# Fitting an antibody Fv to a PadR regulator

The target was a PadR family transcriptional regulator from Lactobacillaceae: MIQDISSQILKGILQGIMLLILDQQPEYGYGLGRKLNDYGLVAIPKGTIYPLLTTMEKRGLIEGRIQSSPAGPDRKYYFITAAGITAKNEFTNEWRQLENVVNKLLDKESKK

The starting Fv, with each chain numbered sequentially: VH: QITLKESGPTLVKPTQTLTLTCTFSGFSSSLSDIIISWIRQPPGKALEWLASISWNGEKYYNPSLKSRLTVTKDTSKNQVVLTMTNMDPVDTATYYCARAYEGGYAYWGQGTLVTVSS VL: DIQMTQSPSSLSTSVGDRVTITCRASQDIDELLAWYQQKPGKAPKLLIYDVDVLQSGVASRFSGSGSGTDFTFTISSLQPEDVATYFCQQTLERPTTFGQGTKLEIK

Here is the predicted structure of the unmutated complex.
């Protein structure tokens, strides 16, 4: 469950993972970090997550809105956009293609 | 560049109503994302959150002061107005308007000292 | 309401020293805590939010740590311009509440 995934692999997939989470519901930066942890991606620094959110917003994949709630203080929540849903779907297709390549190679290893 | 400025009286007599205006500018994004909060600081004491208003009109008040507070907006002037009734000498404080960004109040007005005395 | 208690109430130390200020919440606030600097006659300045994230333009000598109820603010090497009052804020729930402050002076 707890994974120490290399930083280079993580950087290549983290945007896609964050889009998958935000497609389920909007989140603020700290809340998104907690959801990543709940899925087993522990110890991802806020210094990685927060700049990526800024980059994703500048690219139009997500939109930040200051939102108030009766239970909590004002927070910047991130909402996936139509462009973000497209990027999420592209990531999903790319991941499944990569998964198939890796699985074929792993199957050949087991036949040795 | 985001700016906020408080305006209103600096001296109020006990029992009078205080009216303060926050004028803001420099927001390049949608006004629907703007939430303005009023926060006061008695001399030498902690900050106390009073009220917030979103540009879509949602309002929130500190429960300890709710019966005395009203916050409103004037979208044509980029202004938020705080009204506080039945002022008392203990309400002497510097009053700020502020806006939250990413988990804290990153934007503050300069503050206005309001003194309540006979 | 969540009460925020700071320690110490005042602190006097030398340029170049490490400064540590603590803040305690009356209940678990996770990492939803901010730190501010306030100089006399000025509005507060946000330094740190979500415990340890520096606000844009804030010097790297400022840092924060903690979770739950106990939090620490640190200046790694005190500079003359750091003379101010410092205070924390819980951002978990409304009403958002602030610590009473720690006055920092130079000997």
């Amino acid at each position: 469950m707890i994974q120490d995934i290399s930083s280079q692999i993580l950087k290549g997939i983290l945007q896609g993972i964050m889009l998958l989470i935000l497609d389920q519901q909007p989140e603020y930066g700290y809340g998104l970090g907690r959801k990543l942890n709940d899925y087993g991606l522990v110890a991802i620094p806020k210094g990685t997550i927060y700049p990526l959110l800024t980059t994703m917003e500048k690219r139009g994949l997500i939109e930040g809105r200051i939102q108030s709630s009766p239970a909590g203080p004002d927070r910047k929540y991130y909402f996936i956009t139509a462009a973000g849903i497209t990027a999420k779907n592209e990531f999903t297709n790319e991941w499944r293609q990569l998964e198939n390549v890796v699985n074929k190679l792993l199957d050949k290893e087991s036949k040795k | 560049q985001i700016t906020l400025k408080e305006s209103g009286p600096t001296l109020v007599k006990p029992t009078q109503t205080l009216t303060l205006t926050c004028t803001f500018s420099g927001f390049s994004s949608s006004l629907s994302d703007i939430i303005i909060s009023w926060i006061r600081q008695p001399p030498g004491k902690a900050l106390e959150w009073l009220a917030s208003i979103s540009w879509n009109g949602e309002k929130y008040y500190n429960p300890s002061l709710k019966s005395r507070l009203t916050v409103t907006k004037d979208t044509s002037k980029n202004q938020v107005v705080l009204t506080m009734t039945n002022m008392d000498p203990v309400d002497t404080a510097t009053y700020y308007c502020a806006r939250a960004y990413e988990g804290g109040y990153a934007y503050w007005g300069q503050g206005t000292l309001v003194t309540v005395s006979s | 309401d969540i009460q925020m208690t700071q320690s110490p109430s005042s602190l006097s130390t030398s340029v170049g020293d490490r400064v540590t200020i603590t803040c305690r919440a009356s209940q678990d606030i996770d990492e939803l805590l901010a730190w501010y600097q306030q100089k006399p006659g000025k509005a507060p300045k946000l330094l740190i939010y979500d415990v340890d994230v520096l606000q844009s333009g804030v010097a790297s000598r400022f840092s924060g740590s903690g979770s739950g109820t106990d939090f620490t603010f640190t200046i790694s090497s005190l500079q003359p311009e750091d003379v101010a009052t410092y205070f924390c804020q819980q951002t978990l729930e409304r009403p958002t509440t602030f610590g009473q402050g720690t006055k920092l002076e130079i000997k």

All structures and binding outcomes here were predicted by a model, and none was measured in an assay.

## The first CDRs and their neighbours

The first variant, VH S37R with VL D30W/R94F, was predicted to impair binding severely. VL Asp30 had formed a salt bridge with target Arg34, and VL Arg94 had hydrogen-bonded to the backbone of target Ser69 and Gly72. Aromatic replacements probably could not do that work, but the variant gave no reliable pose to inspect.

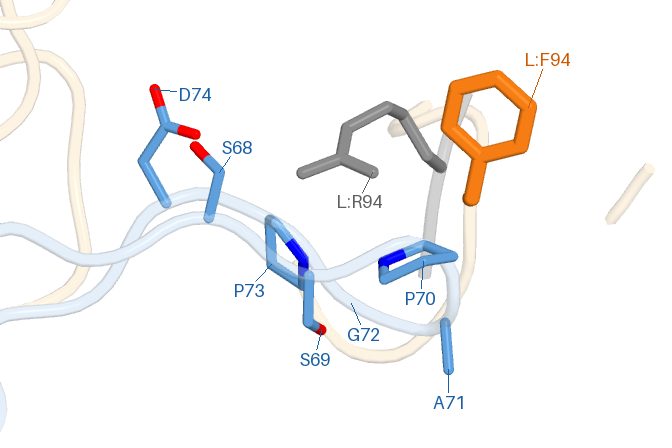
VL R94F laid onto the earlier pose beside target Ser68 to Asp74, with the old side chain gray, the new one orange and the target blue. Here and below, any dashes link polar atoms that lie close in one sampled model; the text follows the consensus of the predictions, so the two can differ.

VH I35R alone was predicted to impair binding. In CDR-H1, Ile35 had rested against target Ile66, Gln67, Ser68 and Asp74. Arginine may have been too long for that space, though its placement was uncertain.

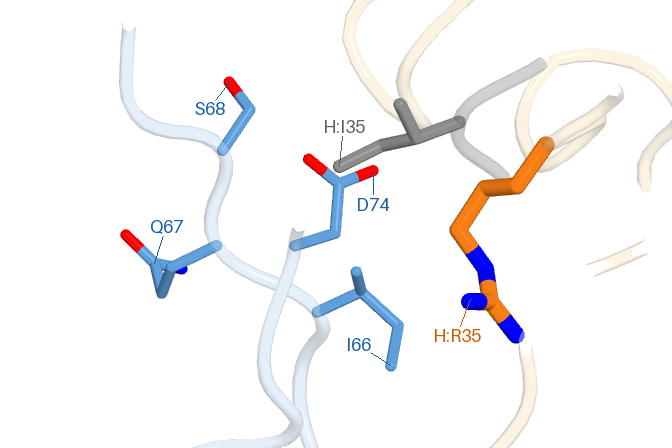
VH I35R beside target Ile66, Gln67, Ser68 and Asp74.

Combining VH D33S/I35L with VL D52L was also predicted to impair binding. VH Asp33 had leaned on target Arg65, and VL Asp52 had paired with target Lys46. Two acids facing basic residues were removed, but without a dependable pose their loss could not be separated from the leucine's different shape.

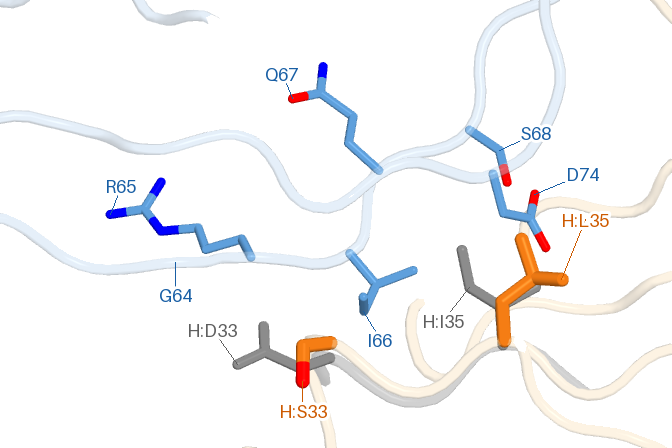
VH D33S/I35L laid onto the earlier pose near target Arg65, Ile66 and Asp74.

Predicted binding fell with VH I35N/S37H plus VL E31M. These swaps made a packing residue polar, enlarged a serine near target Asp74 and removed the charge that paired VL Glu31 with target Lys46. The complex was too uncertain to show which mattered.

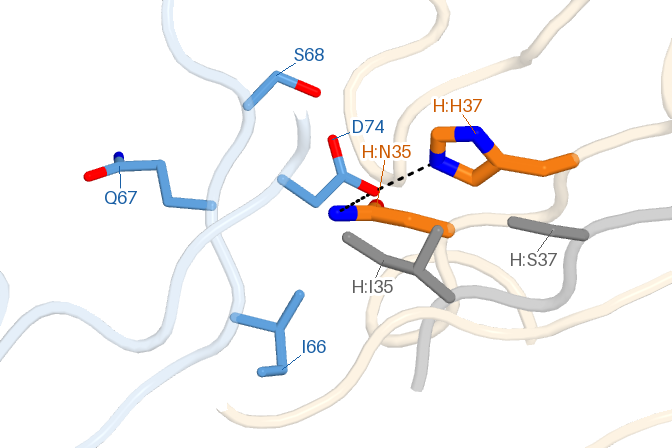
VH I35N/S37H near target Ile66, Gln67, Ser68 and Asp74.

VL D30V/L32W/E93I was predicted to impair binding greatly. VL Asp30 and Leu32 had both lain against target Tyr30. Crowding that ring and losing the bridge to target Arg34 were plausible causes, although no trustworthy pose emerged.

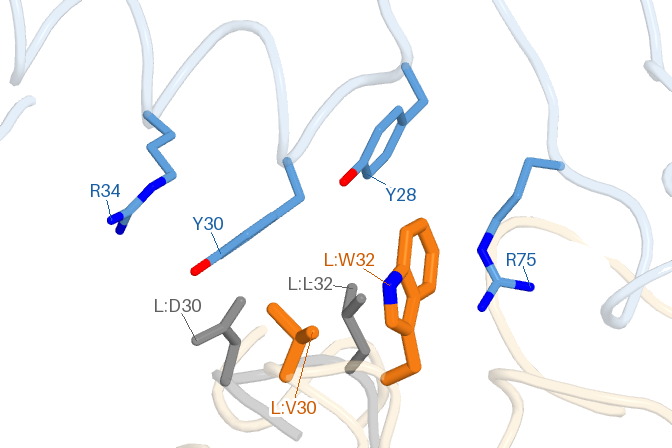
VL D30V/L32W with target Tyr28, Tyr30, Arg34 and Arg75.

VH I35V left predicted binding about the same, so the starting Fv remained the working design. Valine still met target Ile66 and Asp74 but no longer reached Gln67 or Ser68, while VH Glu102 gained hydrogen bonds to target Arg75 and Tyr78. A smaller beta-branched residue apparently sufficed.

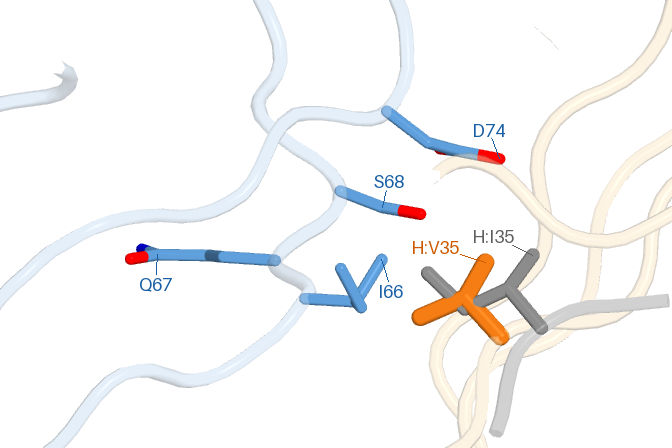
VH I35V beside target Ile66, Gln67, Ser68 and Asp74.

## CDR-H3 and CDR-L2

VH A100V/E102D with VL L92K was predicted to improve binding and became the working design. VH Val100 kept the contact with target Asp74, the shorter VH Asp102 gave up a salt bridge to target Lys76, and VL Lys92 only grazed the target, as leucine had. VH Asp33 gained a hydrogen bond to the backbone of target Ile66, while VH Tyr101 lost its bond to target Lys76. These contacts did not readily explain the gain.

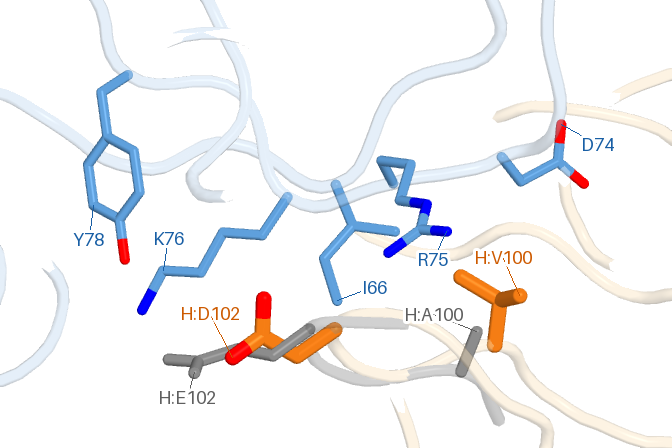
VH A100V/E102D near target Asp74, Arg75, Lys76 and Tyr78.

Adding VH Y101L/G103F and VL D52S was predicted to impair binding. VH Phe103 found new packing against target Tyr28 and Arg75, but salt bridges disappeared between VL Asp52 and target Lys46 and between VL Asp50 and target Arg75. The added surface may not have repaid the lost charge pairs.

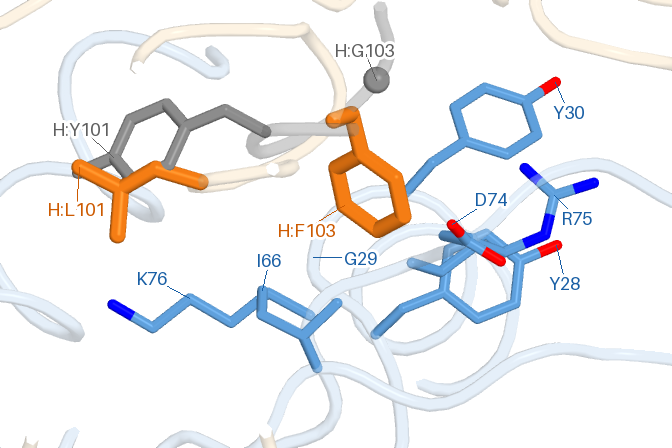
VH Y101L/G103F with target Tyr28, Ile66 and Arg75.

The single swap VH Y101G was predicted to improve binding and was carried forward. By then the tyrosine had only brushed target Ile66. With glycine there, VH Arg99 settled against that isoleucine and VH Asp102 bridged to target Lys76, although some VL contacts were lost. Removing the ring probably gave the loop room or flexibility to seat its neighbours.

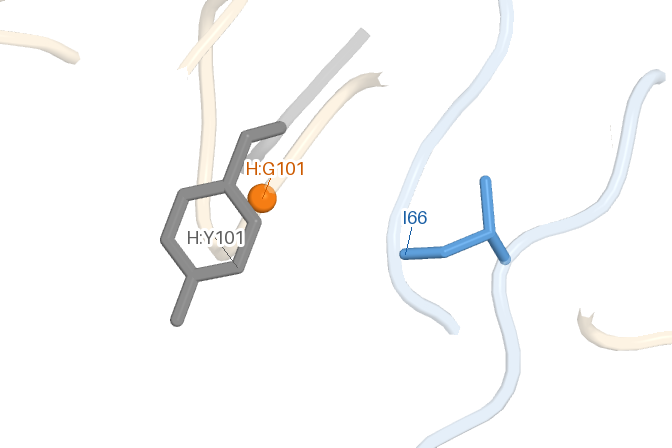
VH Y101G beside target Ile66.

With VL V53E, the prediction was a large impairment of binding. Like the valine, this CDR-L2 glutamate lay against target Lys46 and Tyr50, and it made no salt bridge. The unchanged contacts left the drop unexplained.

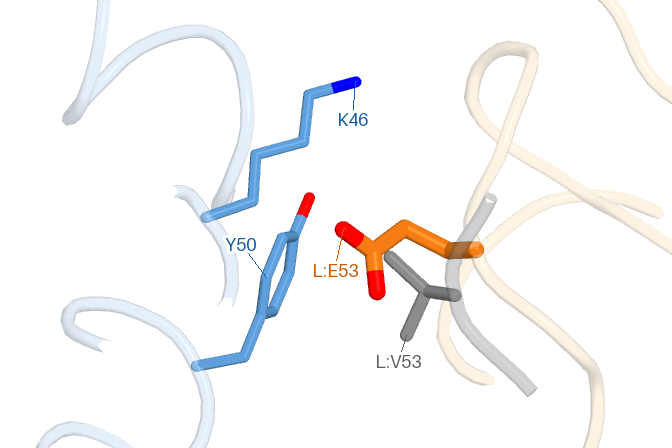
VL V53E beside target Lys46 and Tyr50.

Restoring glutamate through VH D102E was predicted to impair binding. The longer residue reached target Tyr50 and Tyr78 and made a backbone hydrogen bond with target Lys76. However, the salt bridge to that lysine went, as did backbone bonds from VL Thr91 and Lys92 to target Arg75. Aspartate seemed to fit the surrounding interface better despite touching less.

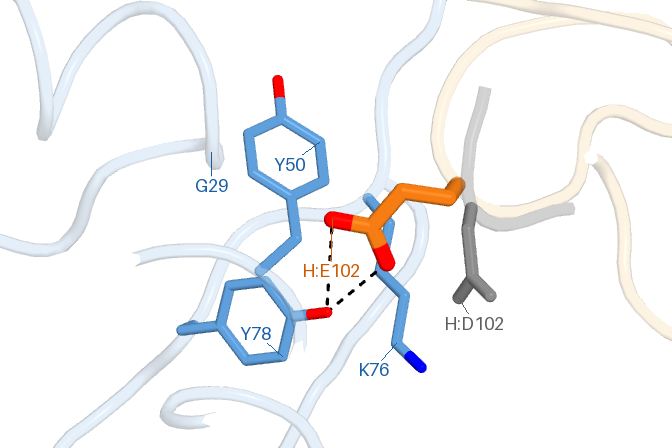
VH D102E with target Tyr50, Lys76 and Tyr78.

## CDR-H2, the third CDRs and the target hairpin

VH I35V/S52Y with VL V53E was predicted to improve binding, and all three swaps entered the working design. VH Ser52 had scarcely reached target Asp74, whereas tyrosine lay against it and hydrogen-bonded to the side chain and backbone of target Ser68. Nearby, VH Ser54 met target Gln67, and VH Trp55 met target Arg65 and paired backbones with Ile66. VH Val35 now rested only on target Ile66, and VL Glu53 only on target Tyr50. Those two swaps had been neutral and harmful, respectively, when tried alone, which pointed to the tyrosine.

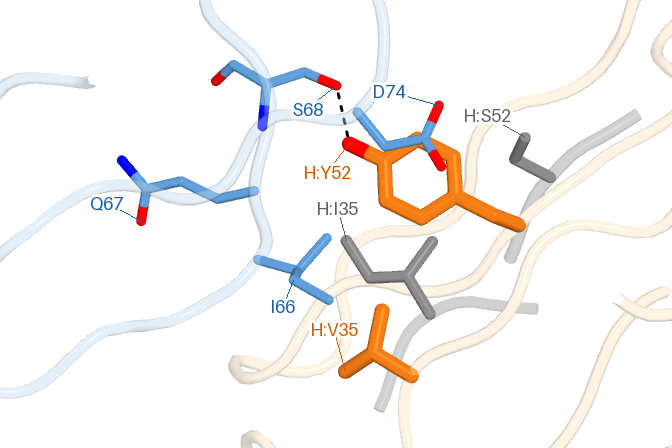
VH I35V/S52Y beside target Ile66, Gln67, Ser68 and Asp74.

VH Y60S/G101E/Y105D was predicted to impair binding sharply. VH Tyr60 had covered target Ser68, and VH Tyr105 had touched and hydrogen-bonded to target Asp74. An aspartate facing that acid might be repelled, but no credible pose was available to check.

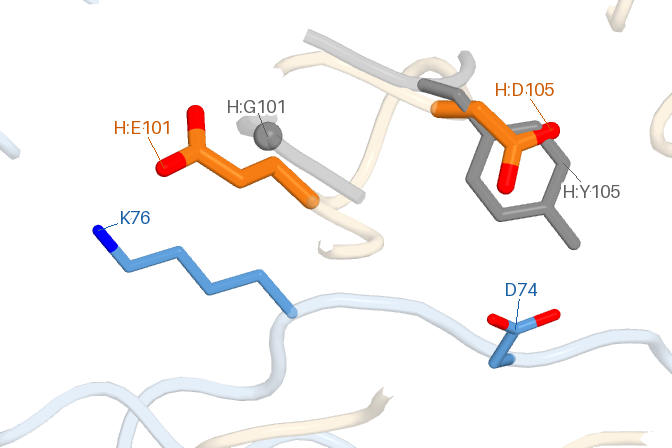
VH G101E/Y105D laid onto the earlier pose near target Asp74 and Lys76.

The reversion VH Y52S was predicted to impair binding heavily. Serine hydrogen-bonded to target Asp74 but lost the bonds to Ser68, and VH Ser54 and Trp55 lost contacts along the target strand from Arg65 to Gln67. This isolated the tyrosine's contribution and suggested that it held CDR-H2 against the strand.

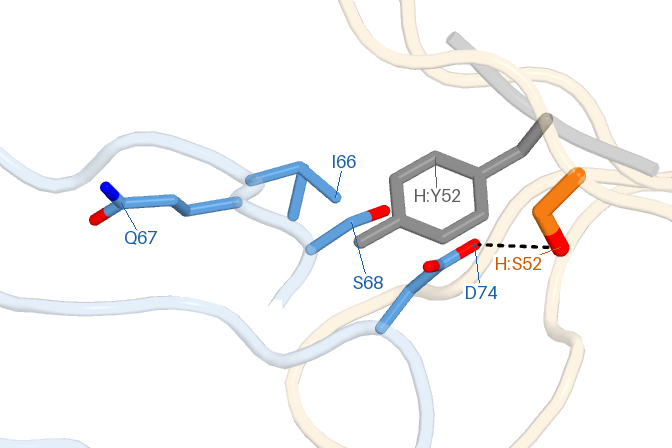
VH Y52S with target Ile66, Gln67, Ser68 and Asp74.

For VH Y105Q with VL T91Q/E93L, predicted binding was far poorer. The ring of VH Tyr105 at target Asp74 was gone again. VL Thr91 had bonded through its backbone to target Arg75, while VL Glu93 had only skirted the target. With the pose unresolved, no single swap could be blamed.

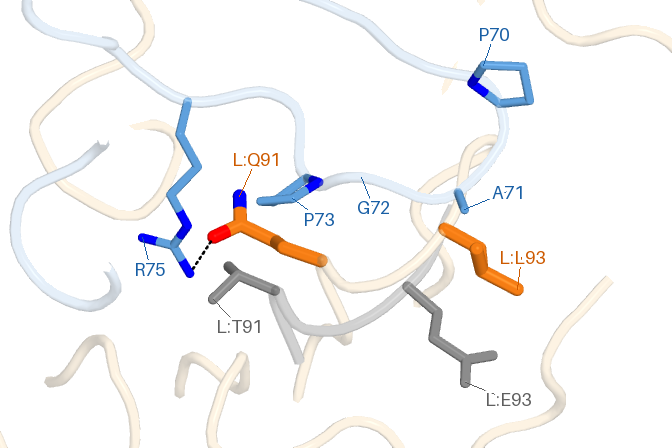
VL T91Q/E93L near target Pro70 to Pro73 and Arg75.

VH S37A/V100Y plus VL R94M was predicted to impair binding markedly. Alanine lost the hydrogen bond from VH Ser37 to target Asp74. VH Val100 had nestled among target Ile66, Asp74 and Arg75, but tyrosine met Pro73 instead. VL Met94 kept a backbone bond with target Ala71 but lacked arginine's bonds to the backbone of target Ser69, Pro70 and Gly72. VH Tyr52 also shifted its bonds from target Ser68 to Asp74, suggesting a displaced hairpin.

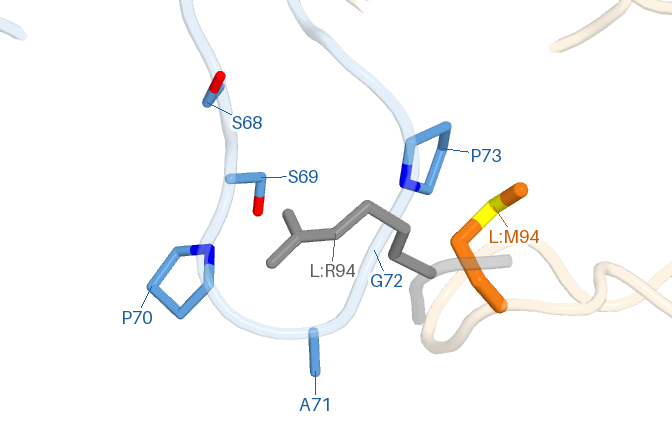
VL R94M beside target Ser68 to Pro73.

A large predicted impairment also followed VH S32V with VL L32Y/R94K. VH Ser32 had hardly engaged target Arg65, whereas VL Leu32 had sat against target Tyr30. Lysine retained the charge of VL Arg94 but perhaps could not span several carbonyls as a guanidinium group does. The uncertain pose and accompanying swaps left that unproven.

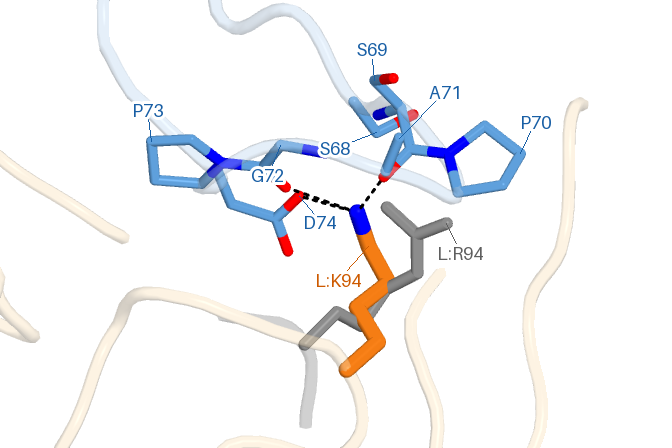
VL R94K beside target Ser68 to Asp74.

VH Y52G was predicted to impair binding severely. Glycine made no lasting contact, VH Ser54 and Trp55 again lost their packing, and VH Ser37 lost its bond to target Asp74. As with serine, a small residue seemed unable to support the loop's position.

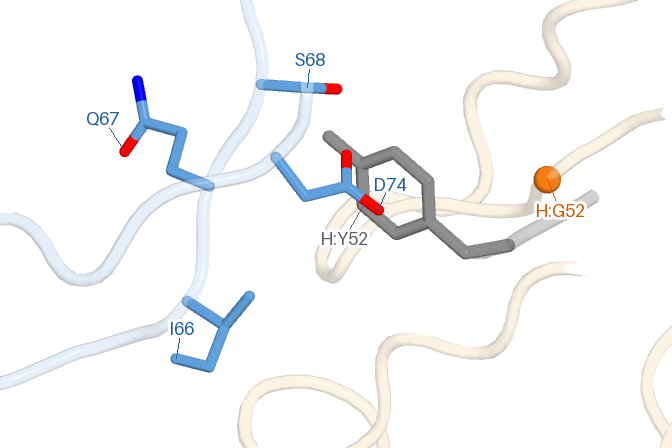
VH Y52G near target Ile66, Gln67, Ser68 and Asp74.

## The whole interface

The best design carried VH I35V/S52Y/A100V/Y101G/E102D and VL V53E/L92K. Its interface was modelled confidently, and it was predicted to bind far better than the starting Fv.

Its sequence: VH: QITLKESGPTLVKPTQTLTLTCTFSGFSSSLSDIVISWIRQPPGKALEWLAYISWNGEKYYNPSLKSRLTVTKDTSKNQVVLTMTNMDPVDTATYYCARVGDGGYAYWGQGTLVTVSS VL: DIQMTQSPSSLSTSVGDRVTITCRASQDIDELLAWYQQKPGKAPKLLIYDVDELQSGVASRFSGSGSGTDFTFTISSLQPEDVATYFCQQTKERPTTFGQGTKLEIK

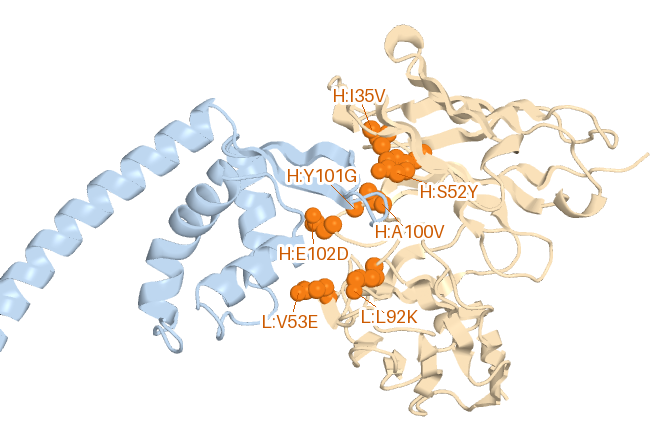
The final complex, with the target pale blue, the binder pale orange and side chains that differ from the start as orange spheres.

The predictions favored a grip on the target hairpin from Arg65 to Lys76. The clearest preference was tyrosine at VH 52, reaching target Ser68 and Asp74. Around it they favored valine or isoleucine at VH 35, glycine at VH 101 and aspartate over glutamate at VH 102. On evidence from combined swaps only, they also favored hydroxyls at VH 37 and 105 facing target Asp74, a compact residue at VH 100, and VL Arg94 at the hairpin's turn. The same caveat applied to VL Leu32 against target Tyr30 and to acids at VL 30 and 52 opposite target Arg34 and Lys46.

The changes to avoid, by these predictions, were shrinking VH Tyr52, placing arginine at VH 35, stripping those VL acids or replacing VL Arg94. Glutamate at VL 53 was tolerated only alongside VH Tyr52.